Scientist: How does a small protein grip a surface where greasy side chains lie among charged ones, covering the first kind without stranding the second? The target is UPF0398 protein LMHCC_0668 from Listeria monocytogenes serotype 4a, and the design is a 63-residue minibinder.

Target sequence: MKSIAVTGYKNFELGIFKKDADEAVYIKETIKRHLLPLVEDGLEWVIISGQLGIELWAGDVVAELKEEYPIKLAILEPFEKQSANWNEANQLWANEVLEKADYHAFITKRPYESPAQFAARDGFIIDNTDGALLVYDLEKEGSPKFFYDRALQAKEQANYYLECIDFYALQEVVDDMNQTF

Starting binder: MEKFDIREFFEDRKIEMTEEEAKEIIRENILDPNTIYVLKFLIRQAGMSAEKALELLEEVKSE

Predicted structure:
Amino acid sequence: MKSIAVTGYKNFELGIFKKDADEAVYIKETIKRHLLPLVEDGLEWVIISGQLGIELWAGDVVAELKEEYPIKLAILEPFEKQSANWNEANQLWANEVLEKADYHAFITKRPYESPAQFAARDGFIIDNTDGALLVYDLEKEGSPKFFYDRALQAKEQANYYLECIDFYALQEVVDDMNQTF
Amino acid sequence: MEKFDIREFFEDRKIEMTEEEAKEIIRENILDPNTIYVLKFLIRQAGMSAEKALELLEEVKSE
Repeated sequence: MKSIAVTGYKNFELGIFKKDADEAVYIKETIKRHLLPLVEDGLEWVIISGQLGIELWAGDVVAELKEEYPIKLAILEPFEKQSANWNEANQLWANEVLEKADYHAFITKRPYESPAQFAARDGFIIDNTDGALLVYDLEKEGSPKFFYDRALQAKEQANYYLECIDFYALQEVVDDMNQTF
Repeated sequence: MEKFDIREFFEDRKIEMTEEEAKEIIRENILDPNTIYVLKFLIRQAGMSAEKALELLEEVKSE
């Protein structure tokens, strides 16, 4: 596998409102632990669309991994100025991740015009990656559902790789990081 | 050993926020077709009435 999309919950769905919140350590470590085996097996590209939450944390993880591994970050935004209405801290976070990307493009090369631009992004990303890694728990439906449903369809039709990191998997990392002897 | 329960942390916990903080969340998500999850969050976790959540949504849309 050469390329993987990474997406998941938005930060508000996790109840986390700062990129450096204590909880973010567990999220980033979980993403890292799932990416590393793939990198060791030949993964070269991680693709995100730059949305708040899991995707920007994944961008931070890839930026760290690039120091030791031959992995690259691509950011494929649905439209221009996606972060224009975000608060200042979140705009800064998005810009910091963009600065660390090896490739940056807009799926539609214009500002927001309609919800169809989000669907175009999801379709393009699924058609142009070998698989997806989602931080998404099926027992807690949220914003990743639309991407998940399309990715599941691709898995059934074309051997698209699809892995969901649920709350159980997150808890295993929390428990492991907090062990004492 | 202290143990964090990530499921309790990410599920259904109540979150205090101001109306302006709620509007920031709405602004960040208003263009996304999955806006229903913002409304669910404001009502269920931030403790807003459905009437207040709709009022804030309308205020952001009129900006």

Colleague: It has to match both shape and charge. Every structure here is computed, and every effect is a model's judgment of the interface rather than a measurement. Each mutant is made from, and compared with, the best design so far, the incumbent.

Scientist: What comes of F to L at position 4 with I to V at position 36?

Colleague: Essentially no predicted change. In the binder's opening loop, leucine lies against target Y26 and V174 as phenylalanine does, so the ring seems dispensable. Position 36, in helix 3, makes no lasting contact either way.

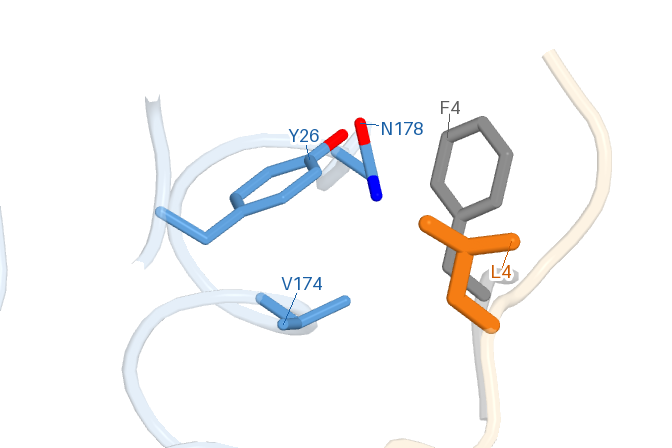
F to L at position 4 beside target Y26, V174 and N178, with the old side chain gray, the new one orange and target residues blue. In every panel, a dashed line is a polar contact in that particular model; the discussion ignores those that don't recur across predictions.

Scientist: In helix 2, what about E to L at position 24 and E to S at position 28?

Colleague: A predicted loss. Leucine cannot keep the hydrogen bond to target N87. Serine still meets target W86 but gives up L52 and the hydrogen bonds to N90 and the N87 backbone. Long polar side chains probably suit this patch, though either edit could be responsible.

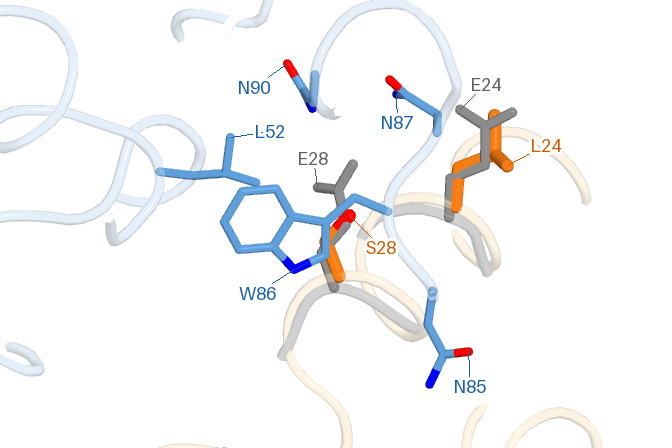
E to L at position 24 and E to S at position 28, with target L52, W86, N87 and N90.

Scientist: And F to V at position 4 with D to W at position 32?

Colleague: The predicted loss is large. Tryptophan, in the loop before helix 3, trades a salt bridge with target K10 for contact with P115, and binder N29 also loses its bond to that lysine. Valine leaves target Y26, Q171 and V174 for E23. Both regions are disturbed, so the blame cannot be divided.

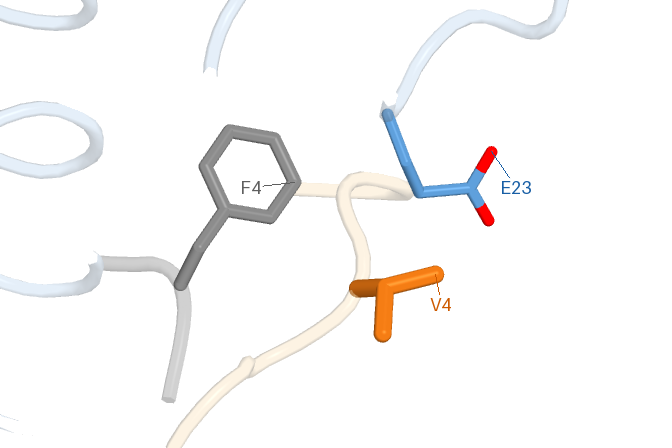
F to V at position 4 near target E23, with the old binder overlaid on the new pose.

Scientist: How about I to V at position 6 with T to N at position 35?

Colleague: That brings a predicted gain, and the mutant becomes the incumbent. In helix 1, valine keeps target L170 and Q171 and adds F167 and V174, while binder E11 now meets target K140. The smaller side chain may seat the helix better. Position 35 has no stable contact before or after, but could contribute indirectly.

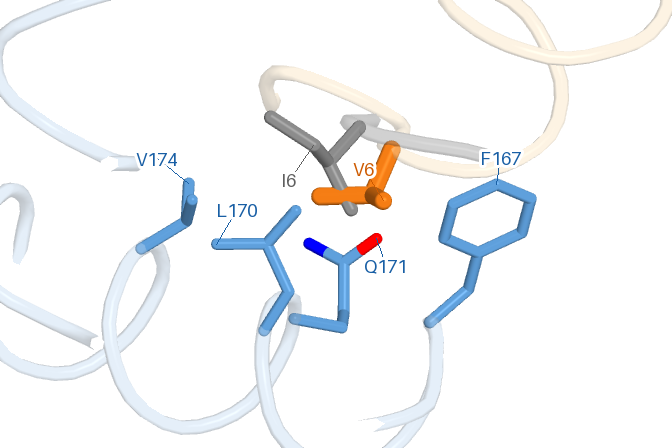
I to V at position 6 among target F167, L170, Q171 and V174.

Scientist: In helix 3, N to A at position 34 and L to T at position 42?

Colleague: The prediction stays level. Alanine drops a hydrogen bond to the backbone of target S143 but still rests against S143 and F146. Neither residue at position 42 engages the target.

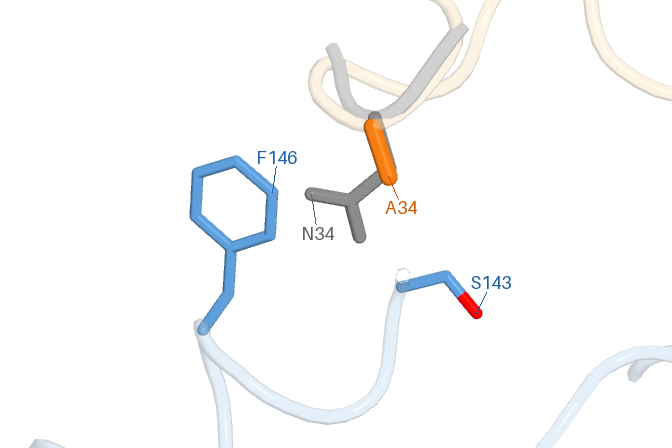
N to A at position 34 beside target S143 and F146.

Scientist: What of E to V at position 11 with R to K at position 27?

Colleague: Neither gain nor loss is predicted. Position 11, in helix 1, exchanges target K140 for F167, and either basic residue at position 27 only grazes target N85.

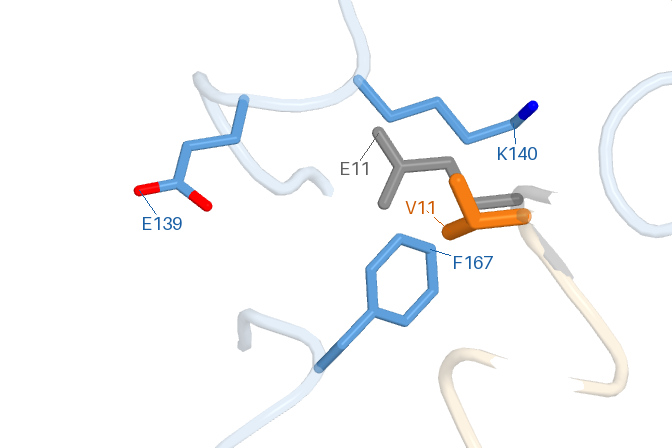
E to V at position 11 with target E139, K140 and F167.

Scientist: K to D at position 3, together with F to Y at position 9?

Colleague: A predicted tie. Position 3 has no steady partner with either charge. Tyrosine, in helix 1, adds a hydrogen bond to target E23, but binder F10 slips off target I27, perhaps cancelling the benefit.

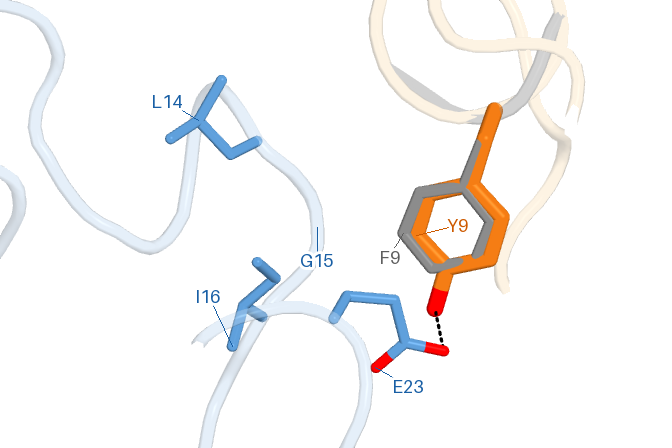
F to Y at position 9 with target L14, G15, I16 and E23.

Scientist: Suppose F to L at position 4 accompanies F to Y at position 9?

Colleague: Again the prediction hardly moves. Tyrosine bonds to target E23, while leucine lets go of that residue and keeps target Y26 and V174. An extra hydrogen bond need not pay, possibly because it replaces one with water.

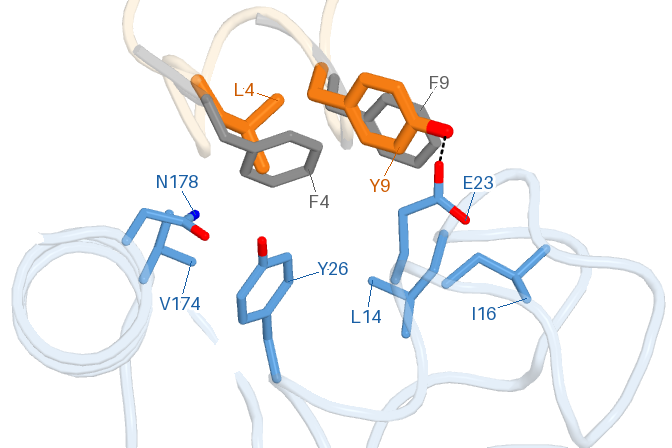
F to L at position 4 and F to Y at position 9, with target E23, Y26 and V174.

Scientist: What follows from R to G at position 7 and Y to T at position 37?

Colleague: This mutant shows a predicted loss. Glycine removes helix 1's salt bridges to target D137 and E139 and a contact with F167, and may loosen the helix. In helix 3, threonine keeps only target G142, where tyrosine also reaches S143 and hydrogen bonds to E141. Either edit could account for it.

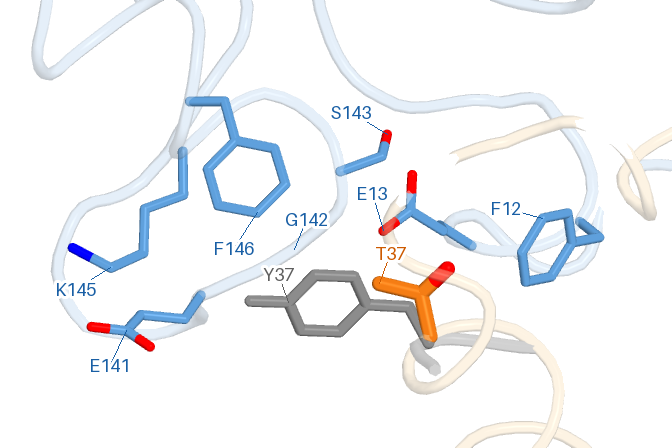
Y to T at position 37 near target E141, G142 and S143.

Scientist: And F to L at position 10 with R to V at position 13?

Colleague: A loss is predicted. Binder F10, in helix 1, spans target L14, I16, I27, F167 and L170, and leucine reaches only F167, apparently underfilling that hydrophobic pocket. Valine also gives up the following loop's hydrogen bond to the backbone of target G15.

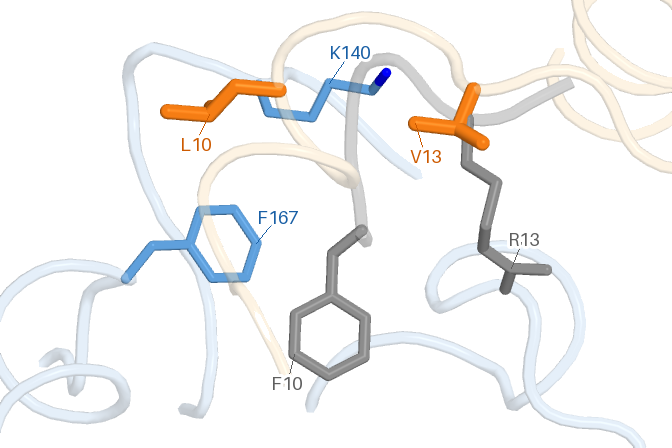
F to L at position 10 and R to V at position 13 near target K140 and F167, with the old binder overlaid on the new pose.

Scientist: In helix 3, how do N to E at position 34 and F to Y at position 41 fare?

Colleague: They give a large predicted loss. Glutamate loses the bond to the target S143 backbone. Tyrosine keeps target F12 and F17, though binder I15 leaves the latter. Burying a charge or a hydroxyl may be costly, but these modest contact changes don't explain the size.

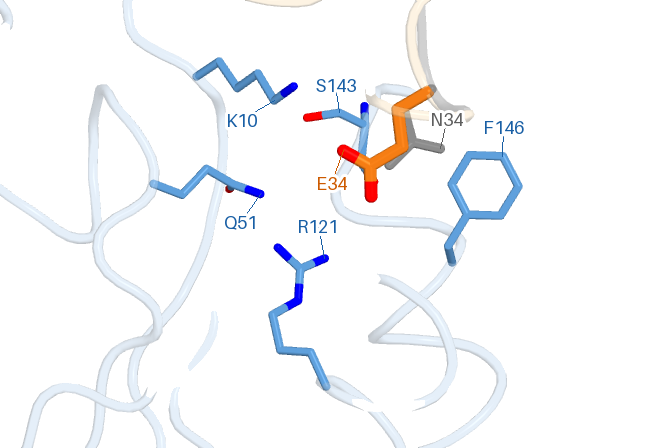
N to E at position 34 with target K10, Q51, R121, S143 and F146.

Scientist: F to V at position 10 with V to R at position 38?

Colleague: The result is a predicted loss. Valine at position 10 touches target L14, K140 and F167 but misses I16, I27 and L170, again suggesting an underfilled pocket. Arginine keeps helix 3 against target F12, although its charge may be unwelcome there.

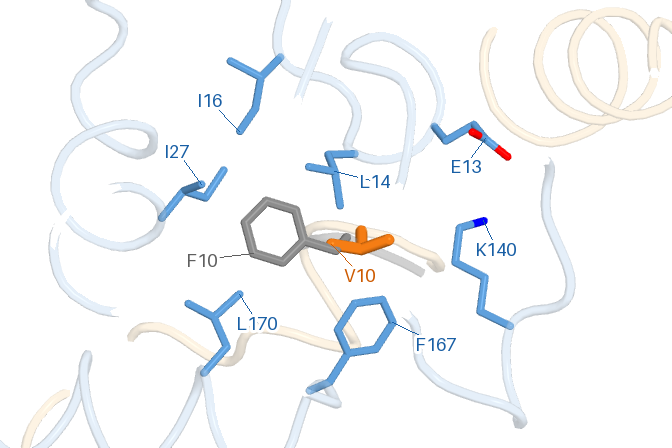
F to V at position 10 with target L14, I16, I27, F167 and L170.

Scientist: What about F to K at both positions 9 and 10?

Colleague: That is a predicted loss too. Binder K9 pairs with target E23, and binder K10 takes over target D137 and E139 from binder R7, keeping only F167 of the target's pocket. Reshuffled salt bridges seem a poor substitute for a buried ring.

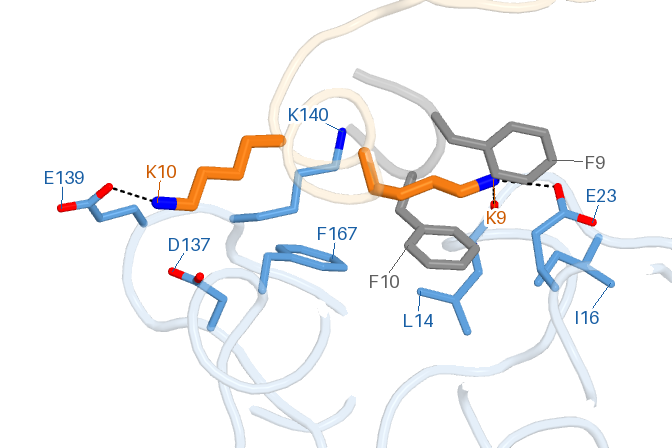
F to K at positions 9 and 10 near target E23, D137, E139 and F167, with the old binder overlaid on the new pose.

Scientist: And F to L at position 10 with M to I at position 17?

Colleague: Another predicted loss. Leucine again holds only target F167, and binder R7 loses both salt bridges. Loop position 17 gives up just a faint touch on target F17, so position 10 is the likelier cause.

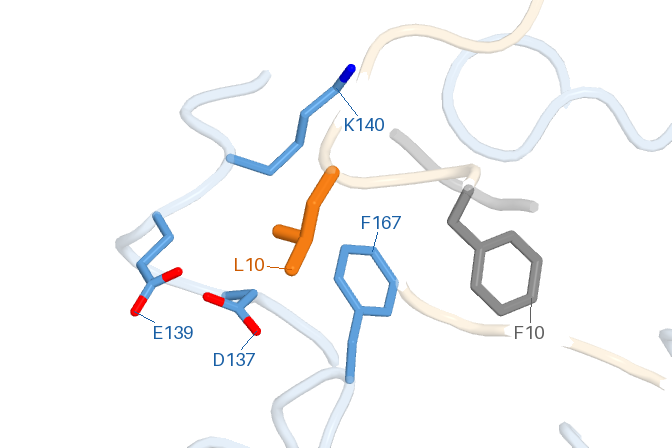
F to L at position 10 near target D137, E139, K140 and F167, with the old binder overlaid on the new pose.

Scientist: How does F to K at position 9 do with R to L at position 13?

Colleague: It is predicted to be neutral. Lysine stays against target E23 and adds a salt bridge, while leucine touches target G15 in place of bonding to it. That tolerance points to position 10 as the problem in the double lysine mutant.

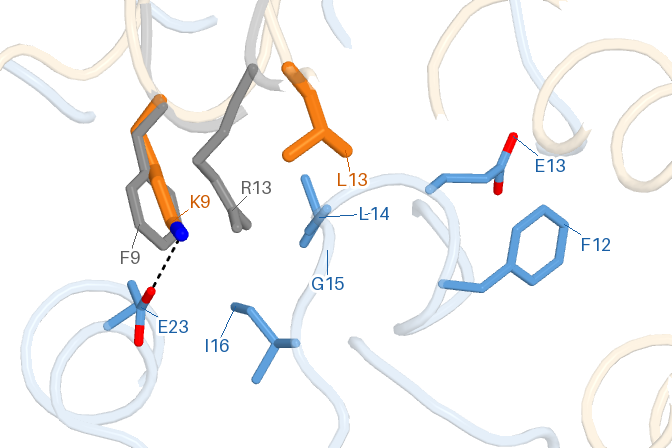
F to K at position 9 and R to L at position 13, with target L14, G15 and E23.

Scientist: In helix 3, what about N to A at position 34 with Q to R at position 45?

Colleague: A predicted gain makes this the incumbent. Alanine keeps target S143 and F146 without the hydrogen bond. Arginine puts a positive charge near target K140, which glutamine only brushes, and that would normally repel, so the contacts don't explain the gain. The same alanine appears in an earlier tie, which hints at a role for arginine without isolating it.

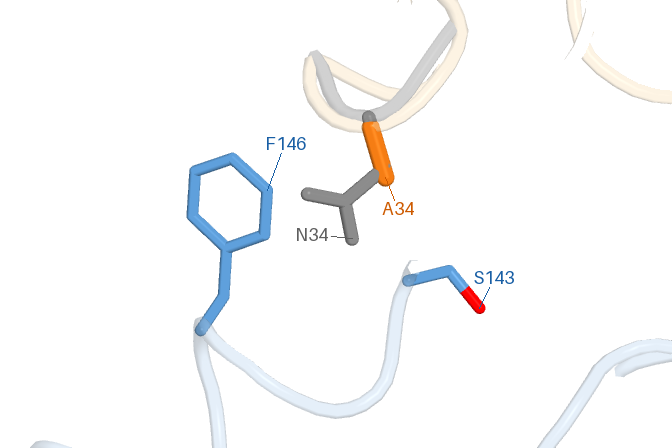
N to A at position 34 against target S143 and F146.

Scientist: Which design is best overall?

Colleague: This incumbent, a large predicted gain over the start. It carries I to V at position 6, N to A at position 34, T to N at position 35 and Q to R at position 45.

Final binder: MEKFDVREFFEDRKIEMTEEEAKEIIRENILDPANIYVLKFLIRRAGMSAEKALELLEEVKSE

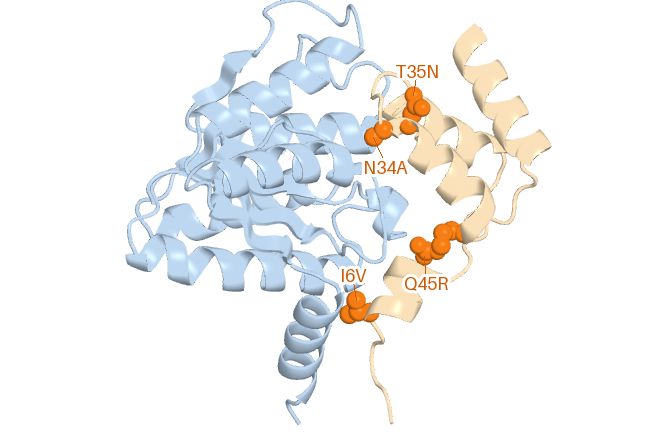
The final complex, with the target pale blue, the binder pale orange and side chains that differ from the start as orange spheres.

Scientist: So what does this target want from a binder?

Colleague: Most consistently, the predictions favor phenylalanine at binder position 10, filling the hydrophobic pocket, with a compact valine nearby at position 6. Binder I25 and F41 cover target F12 and F17. On the evidence of paired edits, they also favor keeping the polar anchors: binder R7 for target D137 and E139, binder E28 for target N87 and N90, binder D32 for target K10, and binder Y37 for target E141.

Position 34 accepts a small neutral residue, position 4 tolerates leucine, and position 9 takes tyrosine or lysine. The predictions argue against aliphatic or charged replacements at position 10 and against shortening the anchors. They weigh most heavily against tryptophan at 32 paired with valine at 4, and glutamate at 34 paired with tyrosine at 41.